# Tuning a nanobody against a DUF1330 protein

The target is a DUF1330 domain-containing protein from Betaproteobacteria. The binding site spans a helical face, the neighbouring strands and a glycine-containing loop.

Target sequence: MSAYILADVTVHNPEQYAEYRKWSTEAMQAHGAEVLVRGGSVEVLEGPWQPGRLVVLKFPSMEKARAFYHSPEYGRAREAREGAAVMRMVLVEGL

Starting nanobody: EVQLVESGGGLVQAGGSLRLSCAASGFTLSIYDTTWYRQAPGKEREWVAAIYAGGRTYYADSVKGRFTISRDNSKNTVYLQMNSLKPEDTAVYYCNVDVIGRRGLTSDYWGQGTQVTVSS

The predicted pose of the binder on its target:
Amino acid sequence: MSAYILADVTVHNPEQYAEYRKWSTEAMQAHGAEVLVRGGSVEVLEGPWQPGRLVVLKFPSMEKARAFYHSPEYGRAREAREGAAVMRMVLVEGL
Amino acid sequence: EVQLVESGGGLVQAGGSLRLSCAASGFTLSIYDTTWYRQAPGKEREWVAAIYAGGRTYYADSVKGRFTISRDNSKNTVYLQMNSLKPEDTAVYYCNVDVIGRRGLTSDYWGQGTQVTVSS
């Protein structure tokens, strides 16, 4: 079963966030993340949710997605973005 | 194949203006974030401005109000309009994009750079 990480990102410090993006890209590559959405245009169709920047990653399994998130590679990315952005991030099982 | 080509640099007096272009081939630029960096001799590369895929723009404090980043999707090109140039803006300017290829694999691309020289 596939797994998805969905993130709604509010960027406060774009220079620092650019550093996070470099590290997170390396982590995604190291762990086989398929990048489906990375900051593309958002059109709200219904409801009160007003997302910022959206990111959607696909993994082959929940286990692989957890390994990515908790990895040393992504750990460095999380450190690099401390204070630069607010993340609302979930891991969800797909079909 | 993916290419980024910067152009539009040159010599200009302080107070002058230049427009830099970052032309992309091999991919659609508008669906990715594009960042301008600059590097002066002997200095670290400096983040200057970004236009995100969704159209939001951001600027370094040192260039706010003077530089404007924009994108022309029909020409697959990002621009950096630089006004009120100062000698400290002298640098090689690079554009950078992380392109997402097949199966979601990302590749980091940089142009060759374009020289901007601002005389006092």
């Amino acid at each position: 079963m596939s797994a998805y990480i969905l993130a709604d990102v509010t960027v406060h410090n774009p220079e620092q966030y650019a550093e996070y993006r470099k590290w997170s890209t390396e982590a995604m590559q190291a762990h086989g993340a398929e990048v489906l959405v990375r900051g593309g245009s958002v059109e709200v169709l219904e409801g009160p949710w007003q997302p910022g920047r959206l990111v959607v990653l696909k993994f082959p399994s929940m286990e692989k997605a957890r390994a990515f998130y908790h990895s040393p590679e992504y750990g460095r990315a999380r450190e690099a973005r401390e204070g630069a952005a607010v993340m609302r991030m979930v891991l969800v099982e797909g079909l | 194949e993916v290419q980024l080509v910067e152009s539009g640099g040159g010599l200009v007096q302080a107070g002058g203006s230049l427009r830099l272009s970052c032309a992309a081939s091999g991919f659609t630029l508008s669906i990715y974030d594009t960042t301008w960096y600059r590097q002066a001799p002997g200095k670290e590369r400096e983040w200057v401005a970004a236009i995100y895929a969704g159209g939001r723009t951001y600027y370094a404090d040192s260039v706010k109000g003077r530089f404007t980043i924009s994108r022309d999707n029909s020409k697959n090109t990002v621009y950096l309009q630089m006004n009120s140039l100062k000698p400290e803006d002298t640098a090689v300017y690079y554009c950078n994009v992380d392109v997402i290829g097949r199966r979601g694999l990302t590749s980091d691309y940089w142009g060759q750079g374009t020289q901007v020289t601002v005389s006092s």

Residues are numbered sequentially along each chain, not by an antibody scheme. Every structure here is computed, and every outcome is inferred from those structures rather than measured.

Each mutant is built on the best design so far, called the working design, and compared with it. Mutations are always in the binder.

## D33→G

Provided D33→G is present, the binder's hold on the target is predicted to loosen sharply. In CDR1, D33 lies against target R21 and forms salt bridges with it and target R53. Glycine has no side chain to pair with these arginines, which probably explains why no reliable complex emerges. D33 stays.

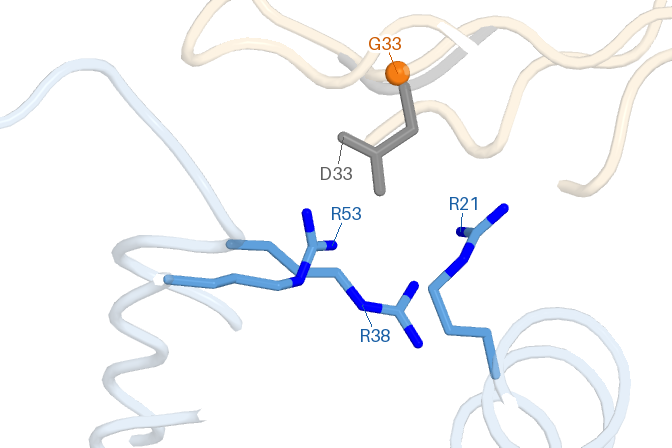
D33→G on the earlier pose near target R21, R38 and R53, with the old side chain gray, the new residue orange and the target's residues blue. These views use one predicted model apiece and draw its polar contacts as dashes; the description keeps to bonds found in a majority of the models.

## A53→N and D98→N

For A53→N with D98→N, the model expects binding to fall steeply. In CDR2, A53 only grazes the target, whereas N53 hydrogen-bonds to the backbone of target R38 and rests on G39. In CDR3, N98 trades salt bridges with target R21 and K22 for a hydrogen bond to R38. Binder N96 and D108 also release target K22. The new bonds may not repay the lost charge pairing, though neither mutation is isolated. Both are dropped.

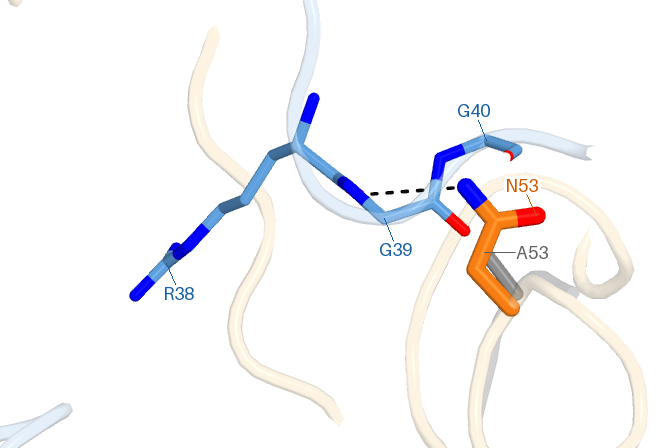
A53→N beside target R38, G39 and G40.

## Y58→N and R103→G

The Y58→N, R103→G mutant is predicted to be a far worse binder than the working design, and it finds no dependable pose. Y58 in CDR2 normally covers target P14, while R103 in CDR3 only brushes target A33 and E34. Losing the ring against proline could matter, as could a floppier CDR3. Neither mutation is kept.

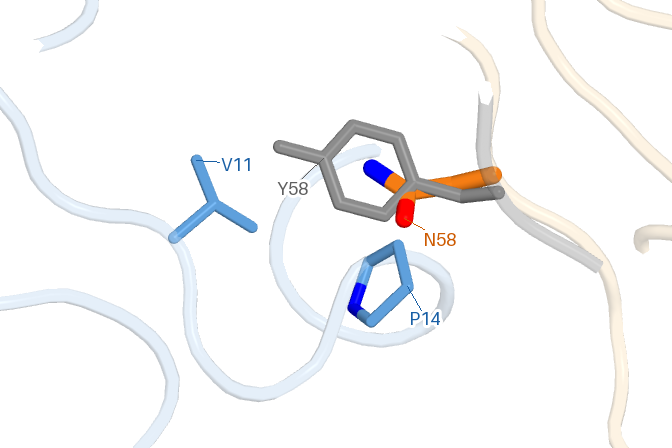
Y58→N near target V11 and P14.

## Y58→W

The modelled complex with the Y58→W mutant is about as tight as the working design's. The larger ring keeps target P14 and reaches V11, but binder Y52 loses its packing on target R53. This nonpolar patch seems to accept either aromatic residue. With no clear gain, Y58 remains.

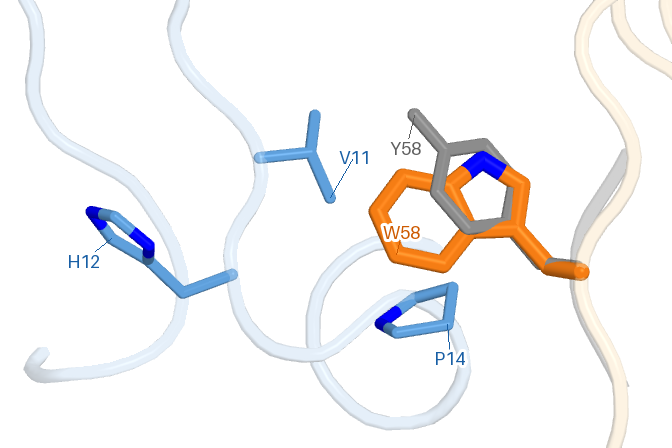
Y58→W with target V11, H12 and P14.

## G54→R and D108→N

The predicted outcome of G54→R with D108→N is a large loss of binding. G54 in CDR2 makes a backbone hydrogen bond with target G39, and D108 in CDR3 forms a salt bridge with target K22. The mutant has no convincing pose. Both changes make the binder more positive against an already basic surface, a plausible reason. Both are discarded.

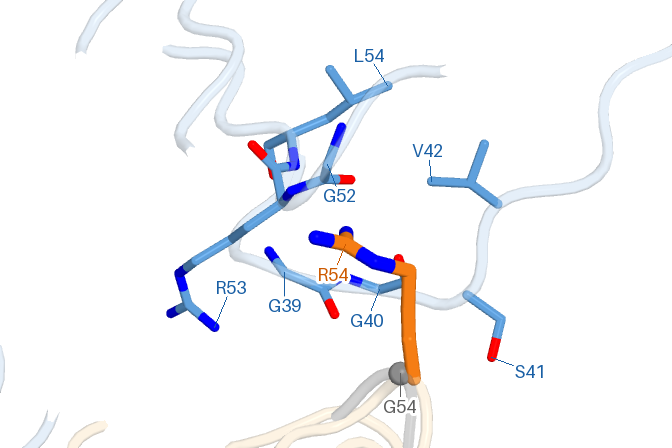
G54→R on the earlier pose, near target G39, G40, S41 and R53.

## Y52→K and Y58→K

When Y52→K and Y58→K are introduced, predicted binding declines sharply. These CDR2 tyrosines lie against target R53 and P14, respectively. Lysines remove the flat packing surfaces and bring positive charge toward the target's arginines, which may be why the model cannot place the binder reliably. The tyrosines stay.

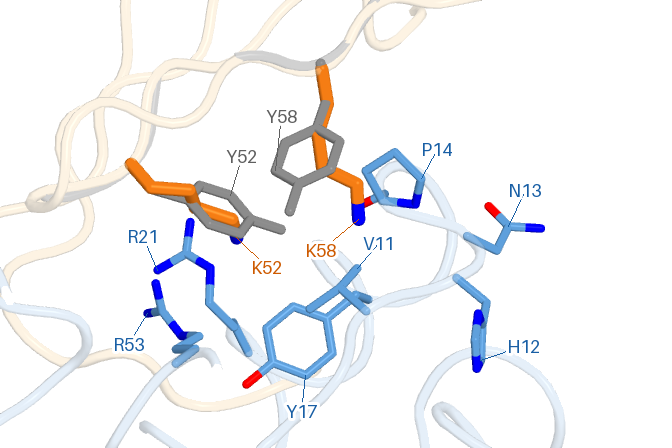
Y52→K and Y58→K on the earlier pose, near target V11, P14, R21 and R53.

## D98→W and I100→F

Provided D98→W and I100→F are present, the binder's hold is expected to weaken greatly. D98 pairs with target R21 and K22, and I100 nestles against target V35 and R38. With aromatic rings at both CDR3 positions, no trustworthy pose appears. Lost charge, crowding or both could be responsible, and the pair is rejected.

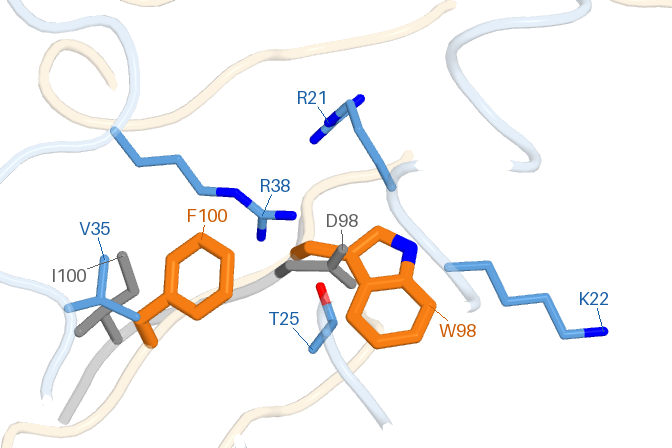
D98→W and I100→F among target R21, K22, T25, V35 and R38.

## N96→K and S107→N

For N96→K with S107→N, the model expects binding to fall. In CDR3, N96 hydrogen-bonds to target K22 and S107 skims target Q29, but neither replacement keeps a steady contact. Binder D98 and D108 also lose K22, and T106 loses a hydrogen bond to Q29. Repulsion between the new lysine and K22 may contribute. Neither change is retained.

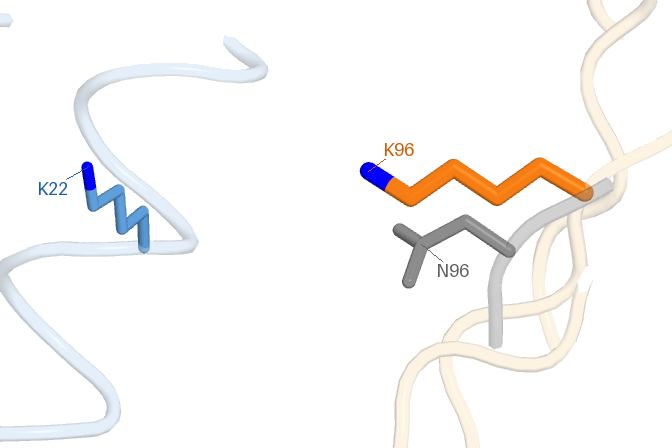
N96→K near target K22.

## G54→N and G104→A

The G54→N, G104→A mutant is predicted to be a better binder than the working design. N54 preserves the backbone hydrogen bond with target G39. In CDR3, G104 only grazes target A33, E34 and V35, whereas A104 packs against M28 and Q29 and hydrogen-bonds through its backbone to Q29.

Other contacts rearrange. Binder Y52 moves from target R53 to V11. Binder N96 and D98 release target K22, and D98 gains a salt bridge and a backbone hydrogen bond with target R38. Alanine's methyl group may help seat the loop, but the gain belongs to the pair. Both mutations enter the working design.

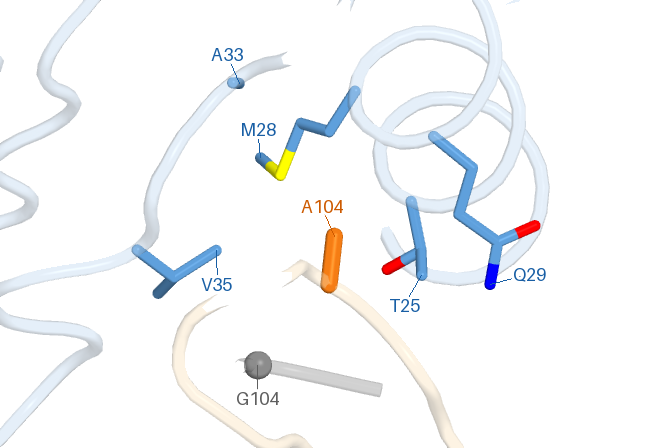
G104→A beside target T25, M28, Q29, A33 and V35, with the old binder laid onto the new pose.

## L105→D

The complex with the L105→D mutant is predicted to be tighter than the working design's. This CDR3 position makes only glancing contact with target Q29, both before and after, so the contacts do not explain the gain. Aspartate may suit an exposed position better than leucine, or complement the site's positive charge from a distance. D105 is carried forward.

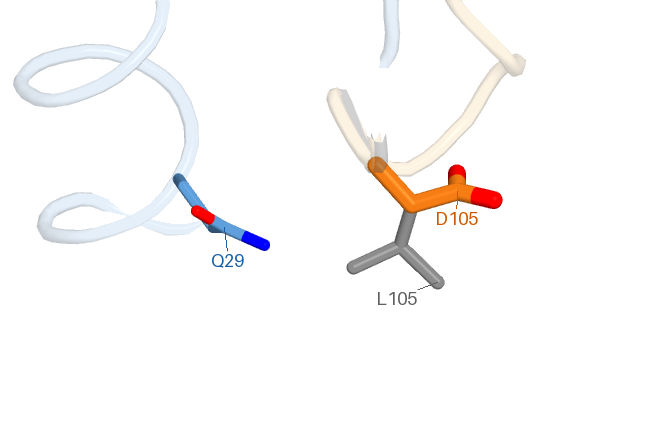
L105→D near target Q29.

## D33→W and Y52→F

The computed outcome of D33→W with Y52→F is a large loss of binding. W33 spreads over target Y17, A18, R21 and R53, but cannot form salt bridges. F52 keeps target V11 and adds P14. Binder A53 gains packing on target G40, while D98 loses its backbone bond to R38. Extra packing apparently cannot replace the polar interactions, although the mutations' shares are unknown. Both are dropped.

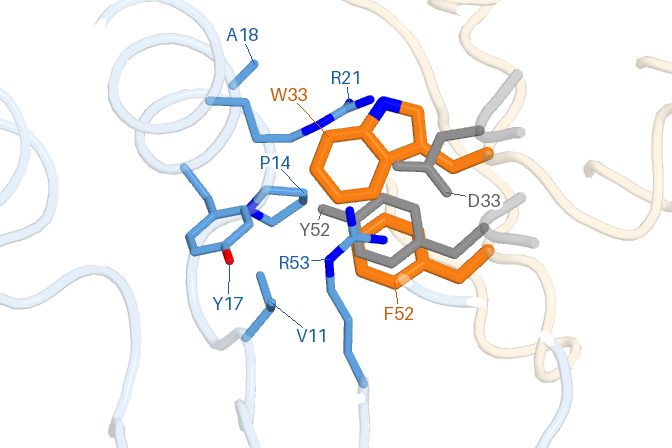
D33→W and Y52→F with target V11, P14, Y17, A18, R21 and R53.

## Y52→K

When Y52→K alone is introduced, predicted binding declines steeply and no reliable pose remains. Y52 now rests on target V11, with R21 and R53 nearby. A flexible, positive side chain is probably a poor substitute in this mixed nonpolar and basic setting. Lysine here is damaging even with Y58 intact, and Y52 stays.

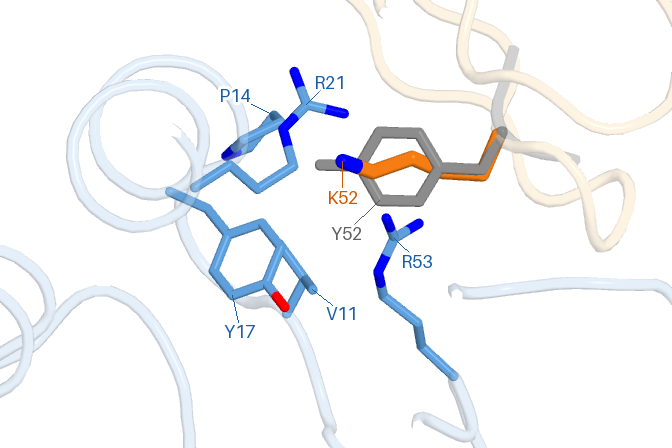
Y52→K on the earlier pose, near target V11, P14, Y17, R21 and R53.

## D33→N

Provided D33→N is present, the binder's modelled hold loosens drastically. Asparagine is nearly the same size as aspartate, but it is neutral and cannot form the salt bridges with target R21 and R53. No credible pose emerges. Together with the glycine and tryptophan mutants, this points to the negative charge as what matters. D33 is kept.

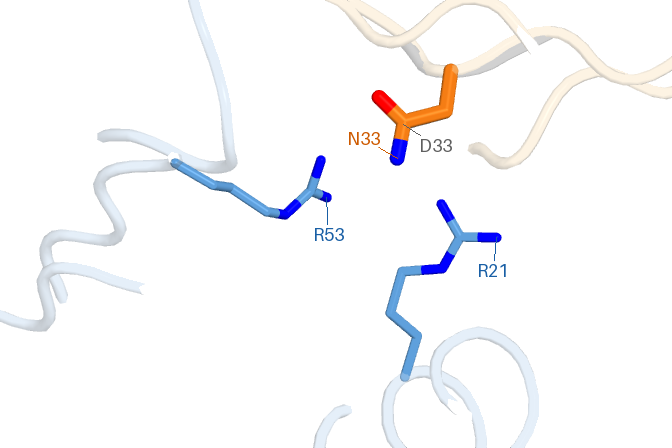
D33→N on the earlier pose, beside target R21 and R53.

## A104→P

For A104→P, the model expects binding to fall a long way. Alanine sits against target M28 and Q29, whereas proline scarcely reaches Q29. Binder I100 picks up M28, but Y52 leaves target V11, D98 loses its backbone bond to R38, and R102 stops packing on E34. Proline's restricted backbone probably bends CDR3 unfavorably. A104 remains.

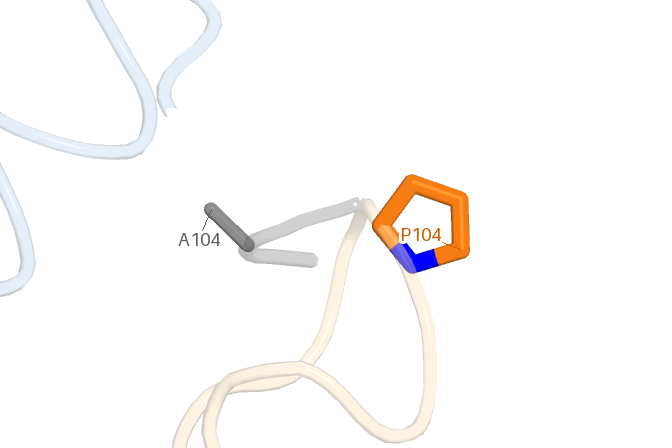
A104→P with the old binder laid onto the new pose and no target residue near enough to draw.

## R102→G

The R102→G mutant is predicted to be a much worse binder than the working design. In CDR3, R102 lies along target E34, forms a salt bridge with it and makes a backbone hydrogen bond with V35. Glycine holds no steady contact. Binder D98 gains a hydrogen bond to target T25 but loses its backbone bond to R38, while Y52 leaves V11 and A104 leaves M28. The arginine appears to anchor the loop, and it stays.

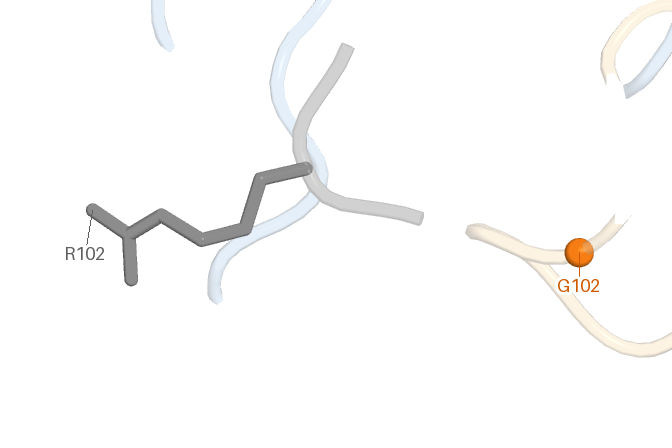
R102→G with the old binder laid onto the new pose and no target residue within drawing range.

## A104→Y

The complex with the A104→Y mutant is predicted to be looser than the working design's. Tyrosine gives up alanine's packing on target M28 and Q29 without finding a lasting partner, and the pose shifts. Binder N96 regains target K22, but Y52 loses V11, and D98 and R102 lose their backbone bonds to R38 and V35. The ring is probably too large for this spot, so alanine is retained.

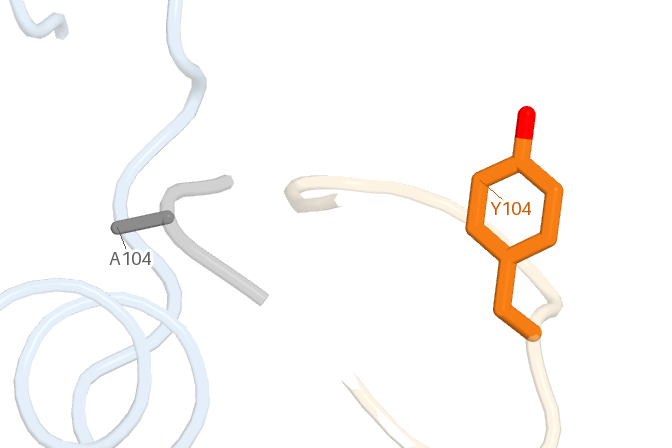
A104→Y with the old binder laid onto the new pose and no target residue close enough to show.

## I100→M and G101→K

The predicted outcome of I100→M with G101→K is a loss of binding. M100 keeps isoleucine's contacts with target T25, V35 and R38 and adds M28. Position 101 only brushes V35 either way. These contacts do not account for the decline, though the CDR3 turn may prefer glycine or dislike added positive charge. Neither mutation is kept.

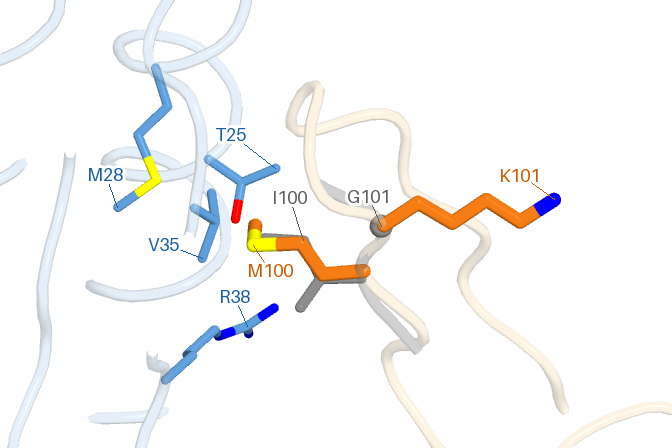
I100→M and G101→K near target T25, M28, V35 and R38.

## R103→W

When R103→W is introduced, predicted binding holds about steady. R103 only skims target Q29 and A33. Tryptophan settles against target E34, while binder D33 loses its packing on R21. Accepting such different side chains suggests that position 103 is peripheral. R103 remains.

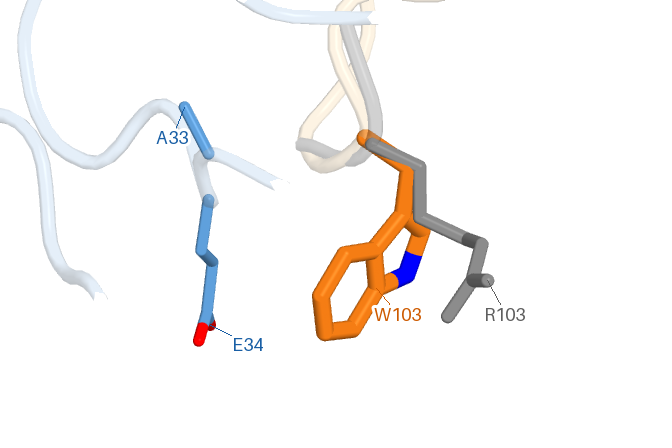
R103→W beside target A33 and E34.

## N54→R

Provided N54→R is present, the binder's hold is predicted to loosen greatly, leaving no dependable pose. N54, like the original glycine, bonds through its backbone to target G39. Arginine may crowd that loop or be repelled by target R53. It is harmful here even with D108 intact, and N54 stays.

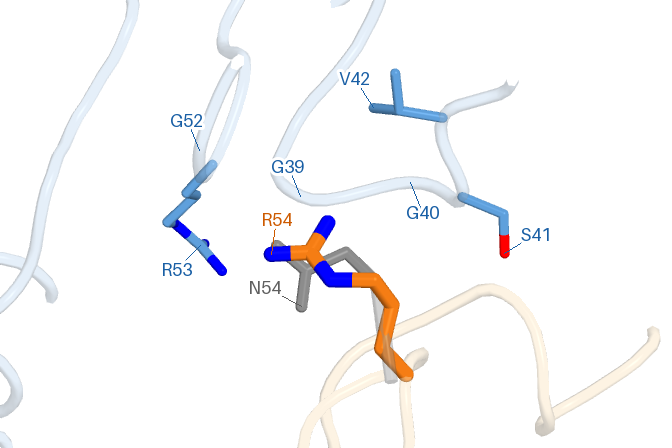
N54→R on the earlier pose, near target G39, G40, S41 and R53.

## The resulting design

The best design carries G54→N, G104→A and L105→D. It has a confidently modelled interface and is predicted to bind far better than the starting nanobody.

Final sequence: EVQLVESGGGLVQAGGSLRLSCAASGFTLSIYDTTWYRQAPGKEREWVAAIYANGRTYYADSVKGRFTISRDNSKNTVYLQMNSLKPEDTAVYYCNVDVIGRRADTSDYWGQGTQVTVSS

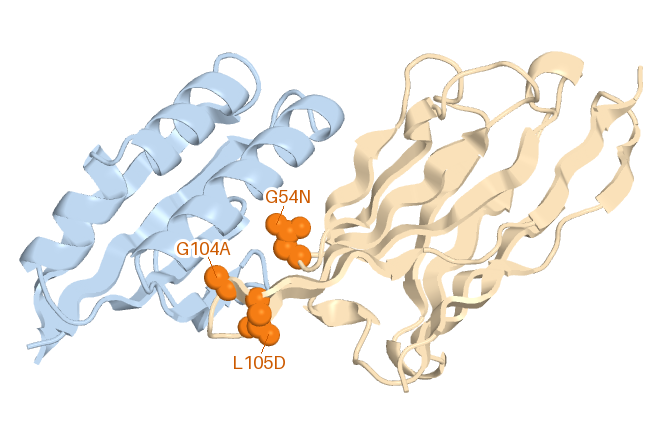
The whole final complex, with the target pale blue, the binder pale orange and the side chains that differ from the start as orange spheres.

## What this target wants from a binder

The predictions favor charges matched to their neighbours: binder D33 against target R21 and R53, and binder R102 against target E34. Binder D98 pairs with target R38, though it is never mutated alone. Aspartate also beats leucine at 105, without a clear contact to explain it.

Around these charges, the models favor fitted packing. Binder Y52 and an aromatic residue at 58 cover target V11 and P14, beside framework W47 on P14 and E15. Binder I100 rests on target T25, V35 and R38, with T106 also on T25. Position 104 suits a small alanine against target M28 and Q29, and glycine or asparagine at 54 supports the backbone bond to target G39.

The predictions argue against neutralizing D33, stripping away R102, adding positive charge at 52 or 54, and placing proline or a bulky ring at 104. Extra packing alone does not promise a gain, and the favored designs keep the key charge pairs and backbone bonds in place.